Fitting a minibinder to an S8 family serine peptidase

A protein surface that mixes greasy side chains with exposed backbone poses two problems at once. A binder must cover the nonpolar groups, and it must also offer hydrogen bonds to any polar groups it takes out of water. The target here, a sequence from an S8 family serine peptidase of Chishuiella sp. that may be only one domain of the enzyme, presents such a surface across its helices, strands and loops.

Target sequence: MKKIFILSAIIFGLFSCSTNKKTKEKQLTENKDLNYVKNSLIINYDPEIGNEELLKQIEKYGAKIDYKYENFNSVAITIPENKKLEDAEKFFKNVKGVSLISKNYIMKLD

Starting binder, 89 residues: SDNKEVSLPSGGIPIKLLKKLIKMEPDEAIKEFMNFIREKYKDDEEIQKILEKVSEEKLRESYKEIFEKGDPNMRANFLMMVLAQIENQ

This is the structural model for those sequences.
């Protein structure tokens, strides 16, 4: 069962199938108020499966490992400039052991 | 901005709080971070069960390693990713 809530309720009033979000589409929602590094991802993996396949696929994809968060089962990577971030997200989502993917957000400190 | 509810997706962390946490000493930051999550989700039984499984000590260890790198963006992204993992378990 797939549910999407859209703030444009006035326009959707005619089609409205008021739906609750009980789906897993809440995994990682992009924060639109933050900038992010356009060619970087942070990937979380299941510790029971480990990261061996993920690391192989990172190398195969031509990506660079920027940092390993070993105690938190995550890795930050930079993808090649000639590849789209969205394509990389889709590719790594299908890698065995990967549980979540996040953008590398930029925090503006004053 | 700081005067609006932070428009973080899916019950994220307020930007103002995140900025405070990444400037704090690591042990205090993780303590306050976990307290924030416990309070935010105090009525969410599934998340409370997940929080029982979270190793705060492992979080502290990882955050200290990141803190030694000196990059506030690494600290902020670490905290946001941890929160996202808790919210999506």
């Amino acid at each position: 069962m797939k549910k999407i809530f859209i703030l444009s309720a006035i326009i959707f009033g005619l089609f409205s199938c008021s739906t609750n979000k009980k789906t897993k589409e809440k995994q990682l929602t992009e924060n639109k108020d933050l900038n992010y590094v356009k060619n970087s991802l942070i990937i979380n993996y299941d510790p029971e499966i480990g990261n061996e396949e993920l690391l192989k696929q990172i190398e195969k994809y031509g990506a660079k490992i920027d940092y390993k968060y070993e105690n938190f089962n995550s890795v930050a990577i930079t993808i090649p400039e000639n590849k789209k971030l969205e394509d990389a997200e889709k590719f790594f989502k299908n890698v065995k052991g990967v549980s979540l993917i996040s953008k590398n957000y930029i925090m503006k400190l004053d | 901005s700081d005067n609006k509810e932070v428009s973080l997706p899916s019950g994220g962390i307020p930007i103002k709080l995140l900025k405070k946490l990444i400037k704090m000493e690591p042990d205090e930051a993780i303590k306050e971070f976990m307290n924030f999550i416990r309070e935010k989700y105090k009525d969410d039984e599934e998340i409370q069960k997940i929080l029982e499984k979270v190793s705060e000590e492992k979080l502290r260890e990882s955050y200290k390693e990141i803190f030694e790198k000196g990059d506030p963006n690494m600290r902020a992204n670490f905290l946001m990713m941890v929160l996202a993992q808790i919210e999506n378990q």

All structures and changes in binding described here are computed, and none has been confirmed by measurement.

The starting binder engages the target mainly through helices 1 and 5. Helix 1 lies against the target's Leu34, Met107 and Leu109, while helix 5 runs from Leu109 past Tyr105 to the strand residues Ile42, Asn44 and Leu100. Each mutant is made from, and compared with, the best design so far, called the reference. Mutations always refer to the binder.

Adding L8I+N77D should make binding much weaker. In the reference, loop residue Leu8 touches the target's Asn31, while Asn77 in helix 5 rests on the target's Ile42 and Tyr105 and hydrogen-bonds to the Tyr105 backbone. The mutant has no reliable pose. Aspartate keeps asparagine's shape but replaces its hydrogen-bond donor with a charge, a plausible cost, although L8I may contribute.

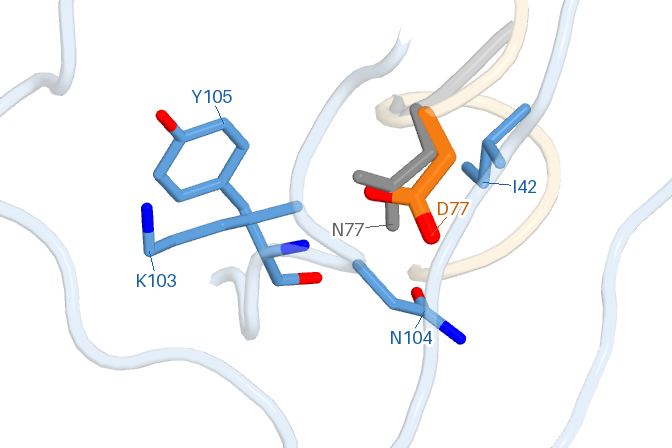
N77D near the target's Ile42 and Tyr105, with the old side chain gray, the new one orange and target residues blue. Dashes in these pictures mark polar contacts in a single prediction; only those that persist from model to model count as bonds in the text.

S7N+M74L is expected to leave binding about as it is. Loop position 7 trades a hydrogen bond to the target's Asp33 for a backbone hydrogen bond with Asn31. In helix 5, Leu74 settles against the target's Tyr69, which methionine only grazes, but the binder shifts and its Met80 leaves Leu34. Gains and losses appear to cancel, and the reference stands.

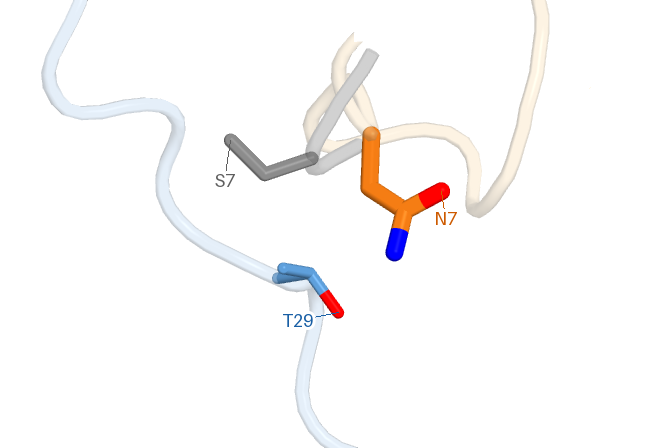
S7N beside the target's Thr29.

The binder bearing N77F+N88Q is predicted to stick far less well than the reference, and it cannot be placed with confidence. Asn88 in helix 5 only brushes the target's Lys26 and Gln27, so suspicion falls on Phe77, whose bulky ring cannot hydrogen-bond to the Tyr105 backbone.

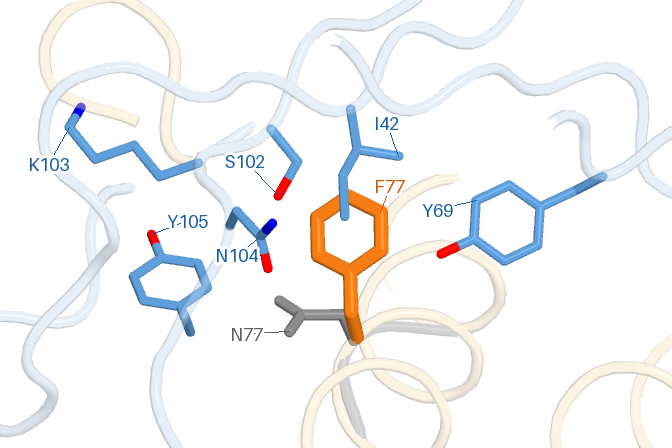
N77F among the target's Ile42, Tyr69 and Tyr105.

Modelling estimates that N77G+M81H diminishes binding, leaving the pose uncertain. Glycine removes the Asn77 side chain and tends to destabilize helices. One turn along, histidine puts a polar ring where Met81 fits against the target's Ile42, Asn44 and Ser102. Either change could be responsible.

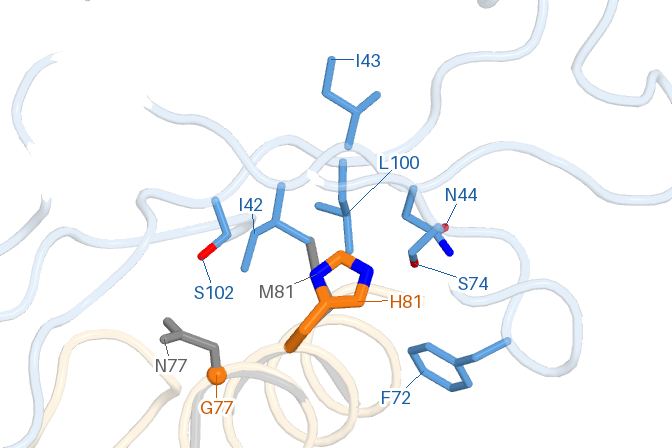
M81H and N77G, with the target's Ile42, Asn44 and Ser102.

Adding K19F+E65A should make binding weaker. In helix 1, Phe19 keeps the lysine's contact with the target's Met107 and adds Leu109, but the hydrogen bond to the Lys108 backbone disappears. Position 65 in helix 4 is marginal before and after. As the binder moves, its Ser62 gains a hydrogen bond to Asn71, while Met80 loses Leu34 and Met81 loses Asn44 and Ser102. The added packing apparently fails to repay these losses.

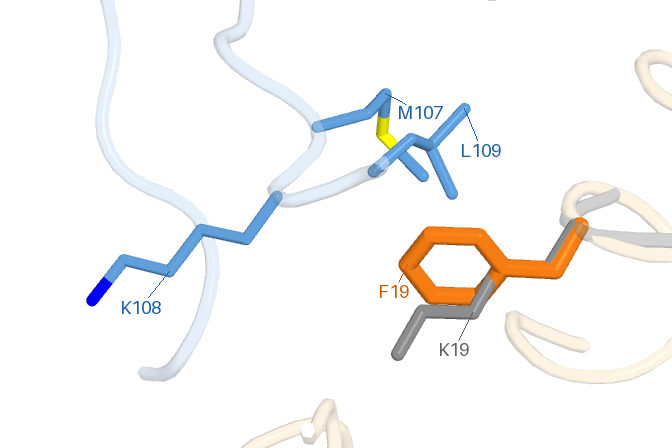
K19F beside the target's Met107, Lys108 and Leu109.

N77F+Q85Y is expected to weaken binding greatly, and no dependable pose emerges. Besides replacing Asn77, it puts a rigid ring in helix 5 where Gln85 hydrogen-bonds to the target's Asn44 and touches Leu100. Since Phe77 also fares badly with another partner, this says little about Tyr85.

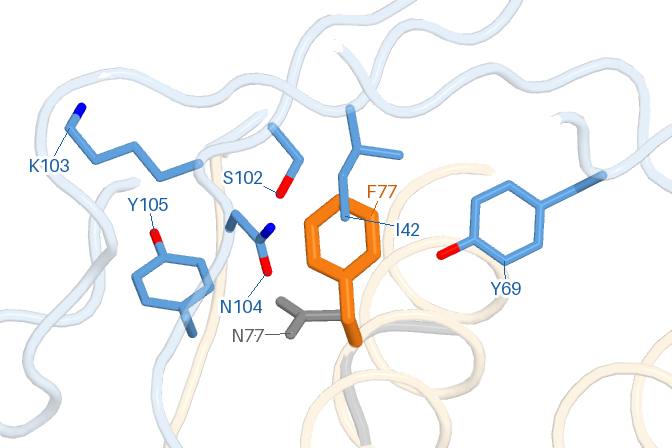
N77F with the target's Ile42, Asn104 and Tyr105.

The binder bearing I15F+M80K is predicted to hold the target far more weakly, with no trustworthy pose. Ile15 in helix 1 and Met80 in helix 5 both meet the target's Leu34, and Met80 also covers Tyr105. A larger ring could crowd this nonpolar cluster, and lysine would bring a charge into it.

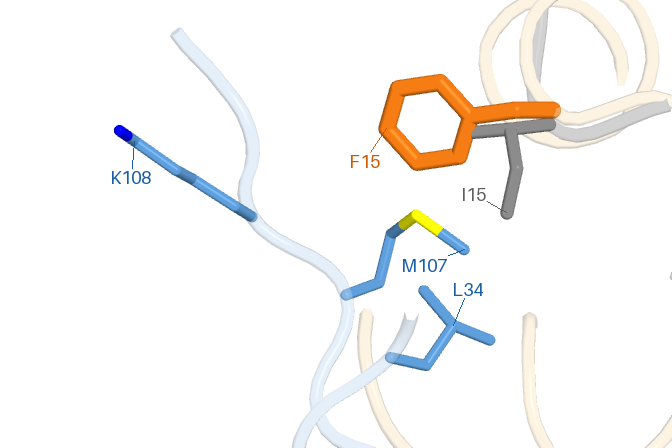
I15F near the target's Leu34, Met107 and Lys108.

By computation, N77G+M81L sharply diminishes binding and leaves the binder's position unresolved. Leucine preserves the nonpolar character of Met81, but its branched shape may fit less well against the target's Ile42. With Asn77 also gone, leucine cannot be judged alone.

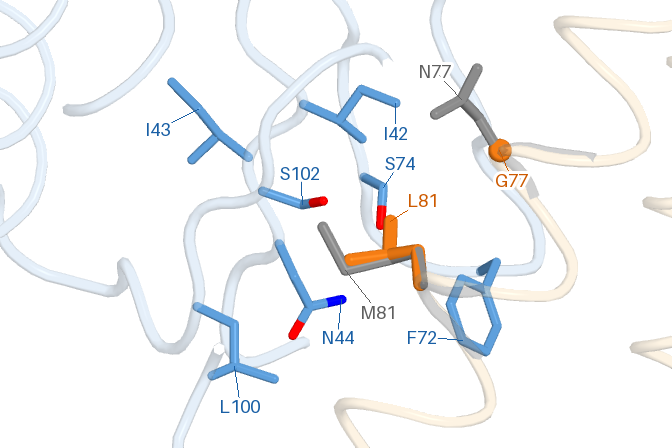
M81L and N77G, with the target's Ile42, Phe72 and Leu100.

Adding I22D+E65K should make binding much weaker. Ile22 in helix 1 leans on the target's Leu109, an unfavorable neighbor for a carboxylate, while E65K reverses a charge just within reach of Asn71. The lost nonpolar contact is a reasonable suspect, but there is no credible pose to check.

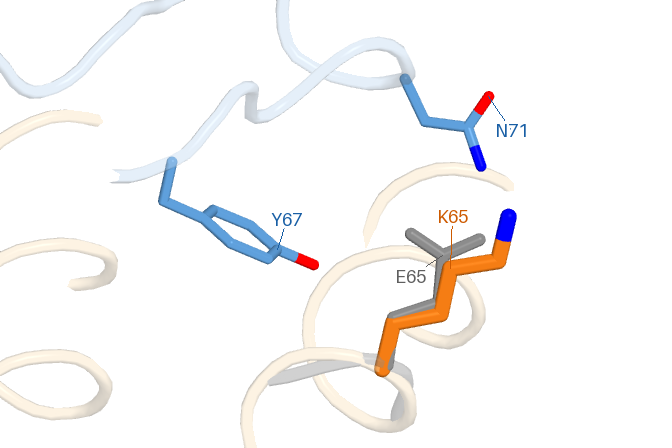
E65K near the target's Tyr67 and Asn71.

K23F+N77R is expected to weaken binding severely, and its pose is likewise unreliable. Lys23 in helix 1 scarcely reaches the target's Asp110. Arginine can donate hydrogen bonds, but is probably too long for the space that Asn77 occupies. The acidic, aromatic, minimal and basic replacements together suggest that this position needs a small neutral amide, although each comes with a second mutation.

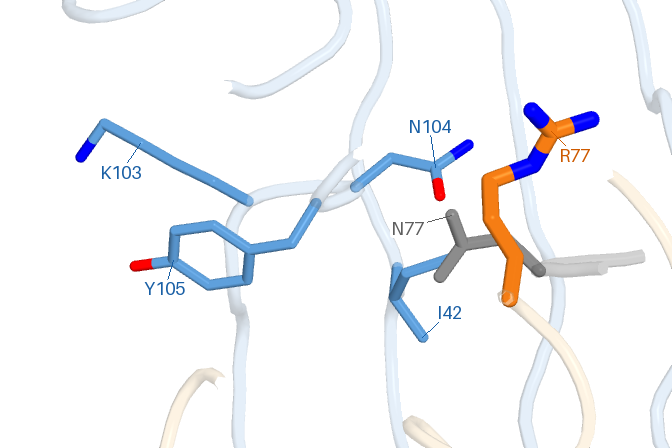
N77R beside the target's Ile42, Lys103, Asn104 and Tyr105.

The binder bearing P9G+N73Y is predicted to stick far less well and finds no convincing pose. Glycine loosens the loop where Pro9 meets the target's Thr29 and Glu30. In helix 5, tyrosine is unlikely to reproduce the short hydrogen bond from Asn73 to the target's Met107 backbone.

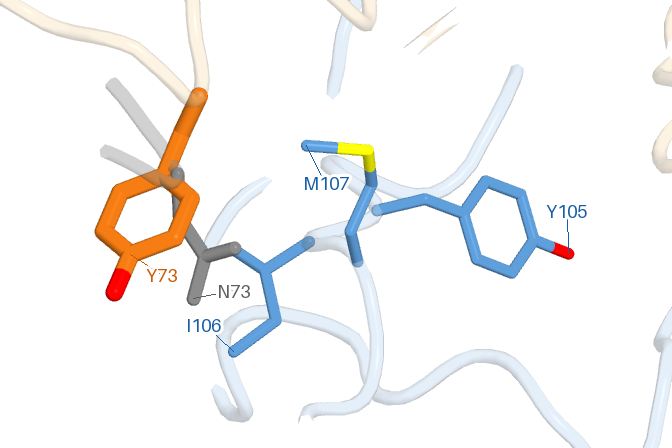
N73Y alongside the target's Tyr105, Ile106 and Met107.

Modelling estimates that S55D+S62A greatly boosts binding. Loop position 55 makes no lasting target contact in either form. In helix 4, Ser62 only skims the target's Asn71, whereas Ala62 nestles against Asn71 and Phe72. The binder repositions, its Met74 reaching Ile42 and its Lys4 forming a salt bridge with Asp33, while Gln85 gives up its hydrogen bond to Asn44. A small, helix-favoring methyl group may allow closer seating, though an indirect effect of Asp55 is possible. This mutant becomes the reference.

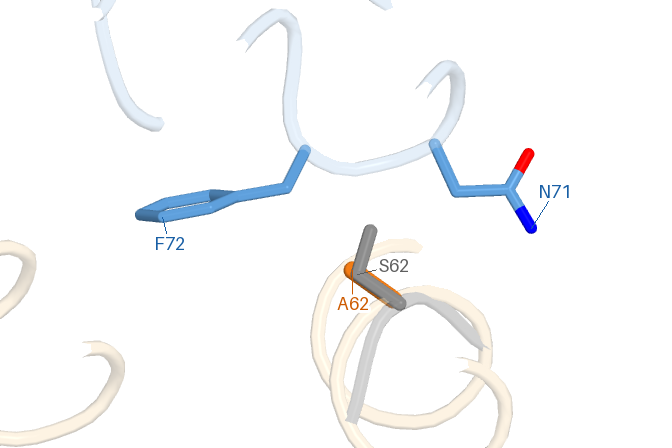
S62A beside the target's Asn71 and Phe72.

Adding N73Y+M81N should make binding much weaker, and the pose becomes uncertain. In the new reference, Asn73 touches the target's Ile106 as well as bonding to the Met107 backbone, and Met81 spans Ile42, Phe72, Leu100 and Ser102. A short polar asparagine would cover that largely nonpolar patch poorly, and Tyr73 probably compounds the loss.

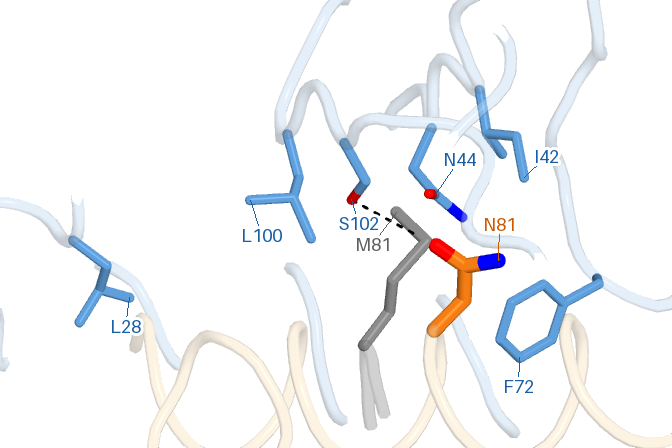
M81N among the target's Ile42, Phe72, Leu100 and Ser102.

K53E+A62L is expected to weaken binding greatly. Position 53 in helix 3 has no steady contact with either charge. Leu62 keeps the target's Asn71 and reaches Ile4, but loses Phe72. The binder shifts, gaining a hydrogen bond from Glu65 to Asn71 while Lys4, Ile22 and Met74 part from the target's Asp33, Leu109 and Ile42, respectively. Leucine is probably too large for the close seating that alanine allows.

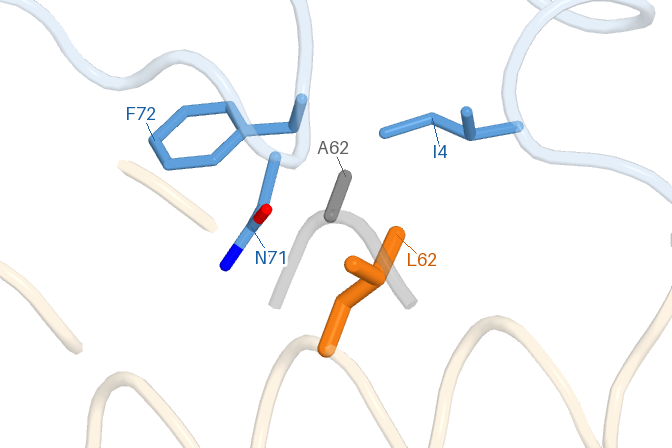
A62L with the target's Ile4, Asn71 and Phe72.

The binder bearing E61K is predicted to stick about as well as the reference. In helix 4, lysine lies against the target's Asn71, which glutamate hardly reaches, and a shift brings the binder's Lys53 onto Ile6. Either charge seems acceptable here, and the mutation is not kept.

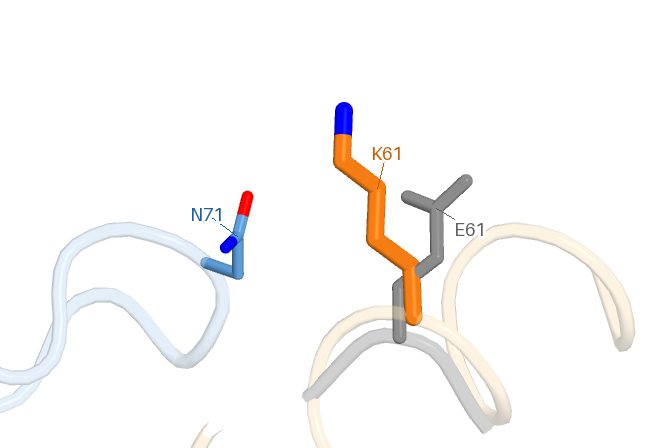
E61K next to the target's Asn71.

By computation, P72I boosts binding. Both proline and isoleucine at this helix 5 position contact the target's Leu109. The pose adjusts, bringing the binder's Lys23 onto Leu109 too, while its Lys4 salt bridge with Asp33 breaks. Isoleucine may cover the leucine more fully or free the backbone from proline's constraint. This lone mutation earns the credit and enters the reference.

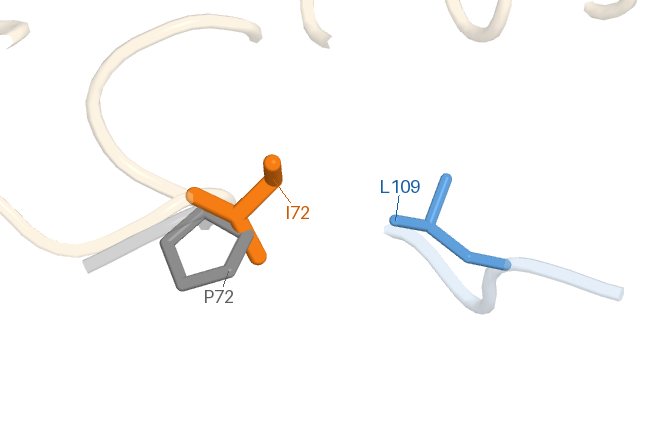
P72I beside the target's Leu109.

Adding K53H+A76V should make binding little different. His53 picks up a contact with the target's Ile4, and Val76 in helix 5 rests on Met107 as alanine does. In the shifted pose, the binder's Ile15 gains Met107 and Lys19 forms a salt bridge with Asp33, but Lys19 and Lys23 leave Leu109, and Glu65 loses its hydrogen bond to the Phe72 backbone. The exchange appears even, and neither mutation is retained.

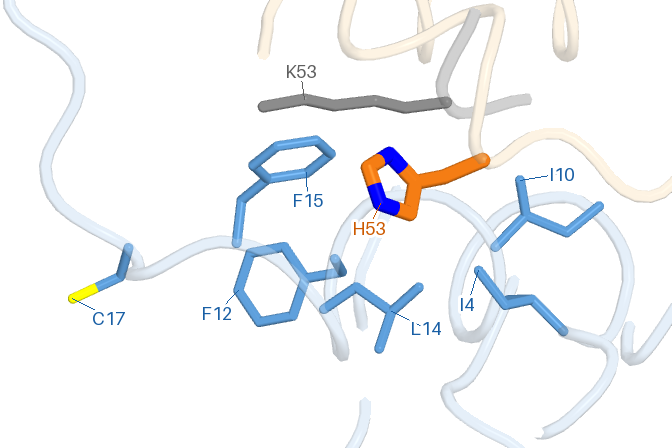
K53H with target residues including Ile4, Ile10 and Phe12.

I66V+Q85M is expected to improve binding. With a shift in pose, the smaller Val66 in helix 4 keeps the target's Tyr69 and adds Phe72. Gln85, no longer hydrogen-bonded to Asn44, contacts Leu100, whereas Met85 spreads over Phe12, Asn44 and Leu100. Both changes extend nonpolar packing, so the credit cannot be divided, and both are kept.

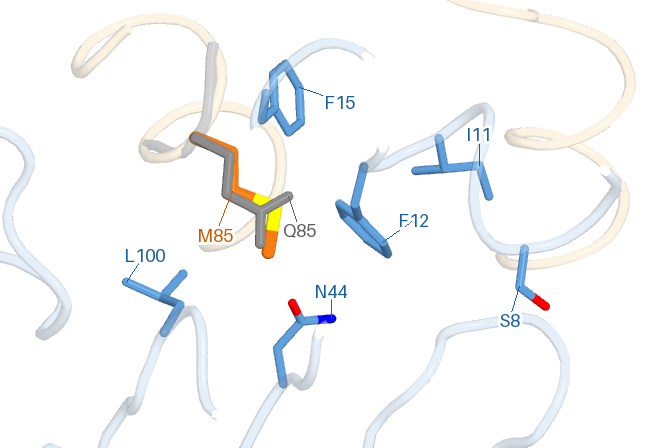
Q85M among the target's Phe12, Asn44 and Leu100.

This last mutant is the best overall. It carries S55D+S62A+I66V+P72I+Q85M, has a confidently modelled interface and is predicted to bind far better than the starting binder.

Final binder: SDNKEVSLPSGGIPIKLLKKLIKMEPDEAIKEFMNFIREKYKDDEEIQKILEKVDEEKLREAYKEVFEKGDINMRANFLMMVLAMIENQ

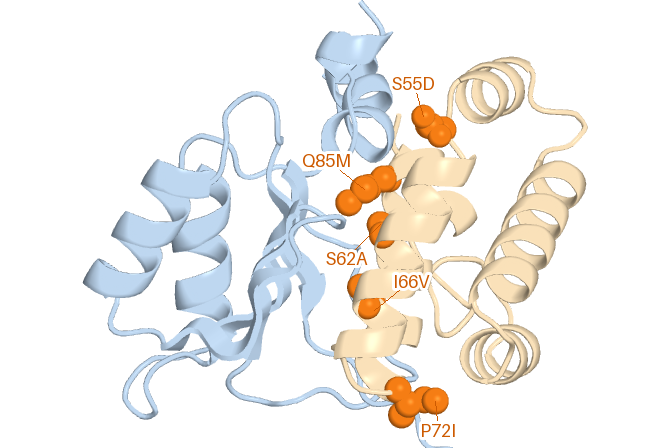
The final complex, with the target pale blue, the binder pale orange and side chains that differ from the start as orange spheres.

For this target, the predictions favor a few short polar side chains set within broad nonpolar packing. The binder's Asn73 and Asn77 hydrogen-bond to the target's backbone at Met107 and Tyr105, with Lys19 doing likewise at Lys108. Around them, Ile15 and Met80 cover the target's Leu34, Leu18 and Ile22 meet Met107, and Ile72 suits Leu109. Flexible methionines at binder positions 74, 81 and 85 spread over the target's Ile42, Phe72 and Leu100. Helix 4 appears to fit best with compact Ala62 and Val66 against the target's Phe72, while Glu65 bonds to the backbone of that loop.

The predictions disfavor replacing Asn73 or Asn77, placing a bulky residue at position 62, and putting polar or charged groups at 22, 80 or 81, although these warnings all rest on double mutants. Extra contacts at the rim, as from positions 53 and 61, bring no predicted gain in the mutants tried, so the target seems best served by preserving its backbone hydrogen bonds and refining the nonpolar fit around them.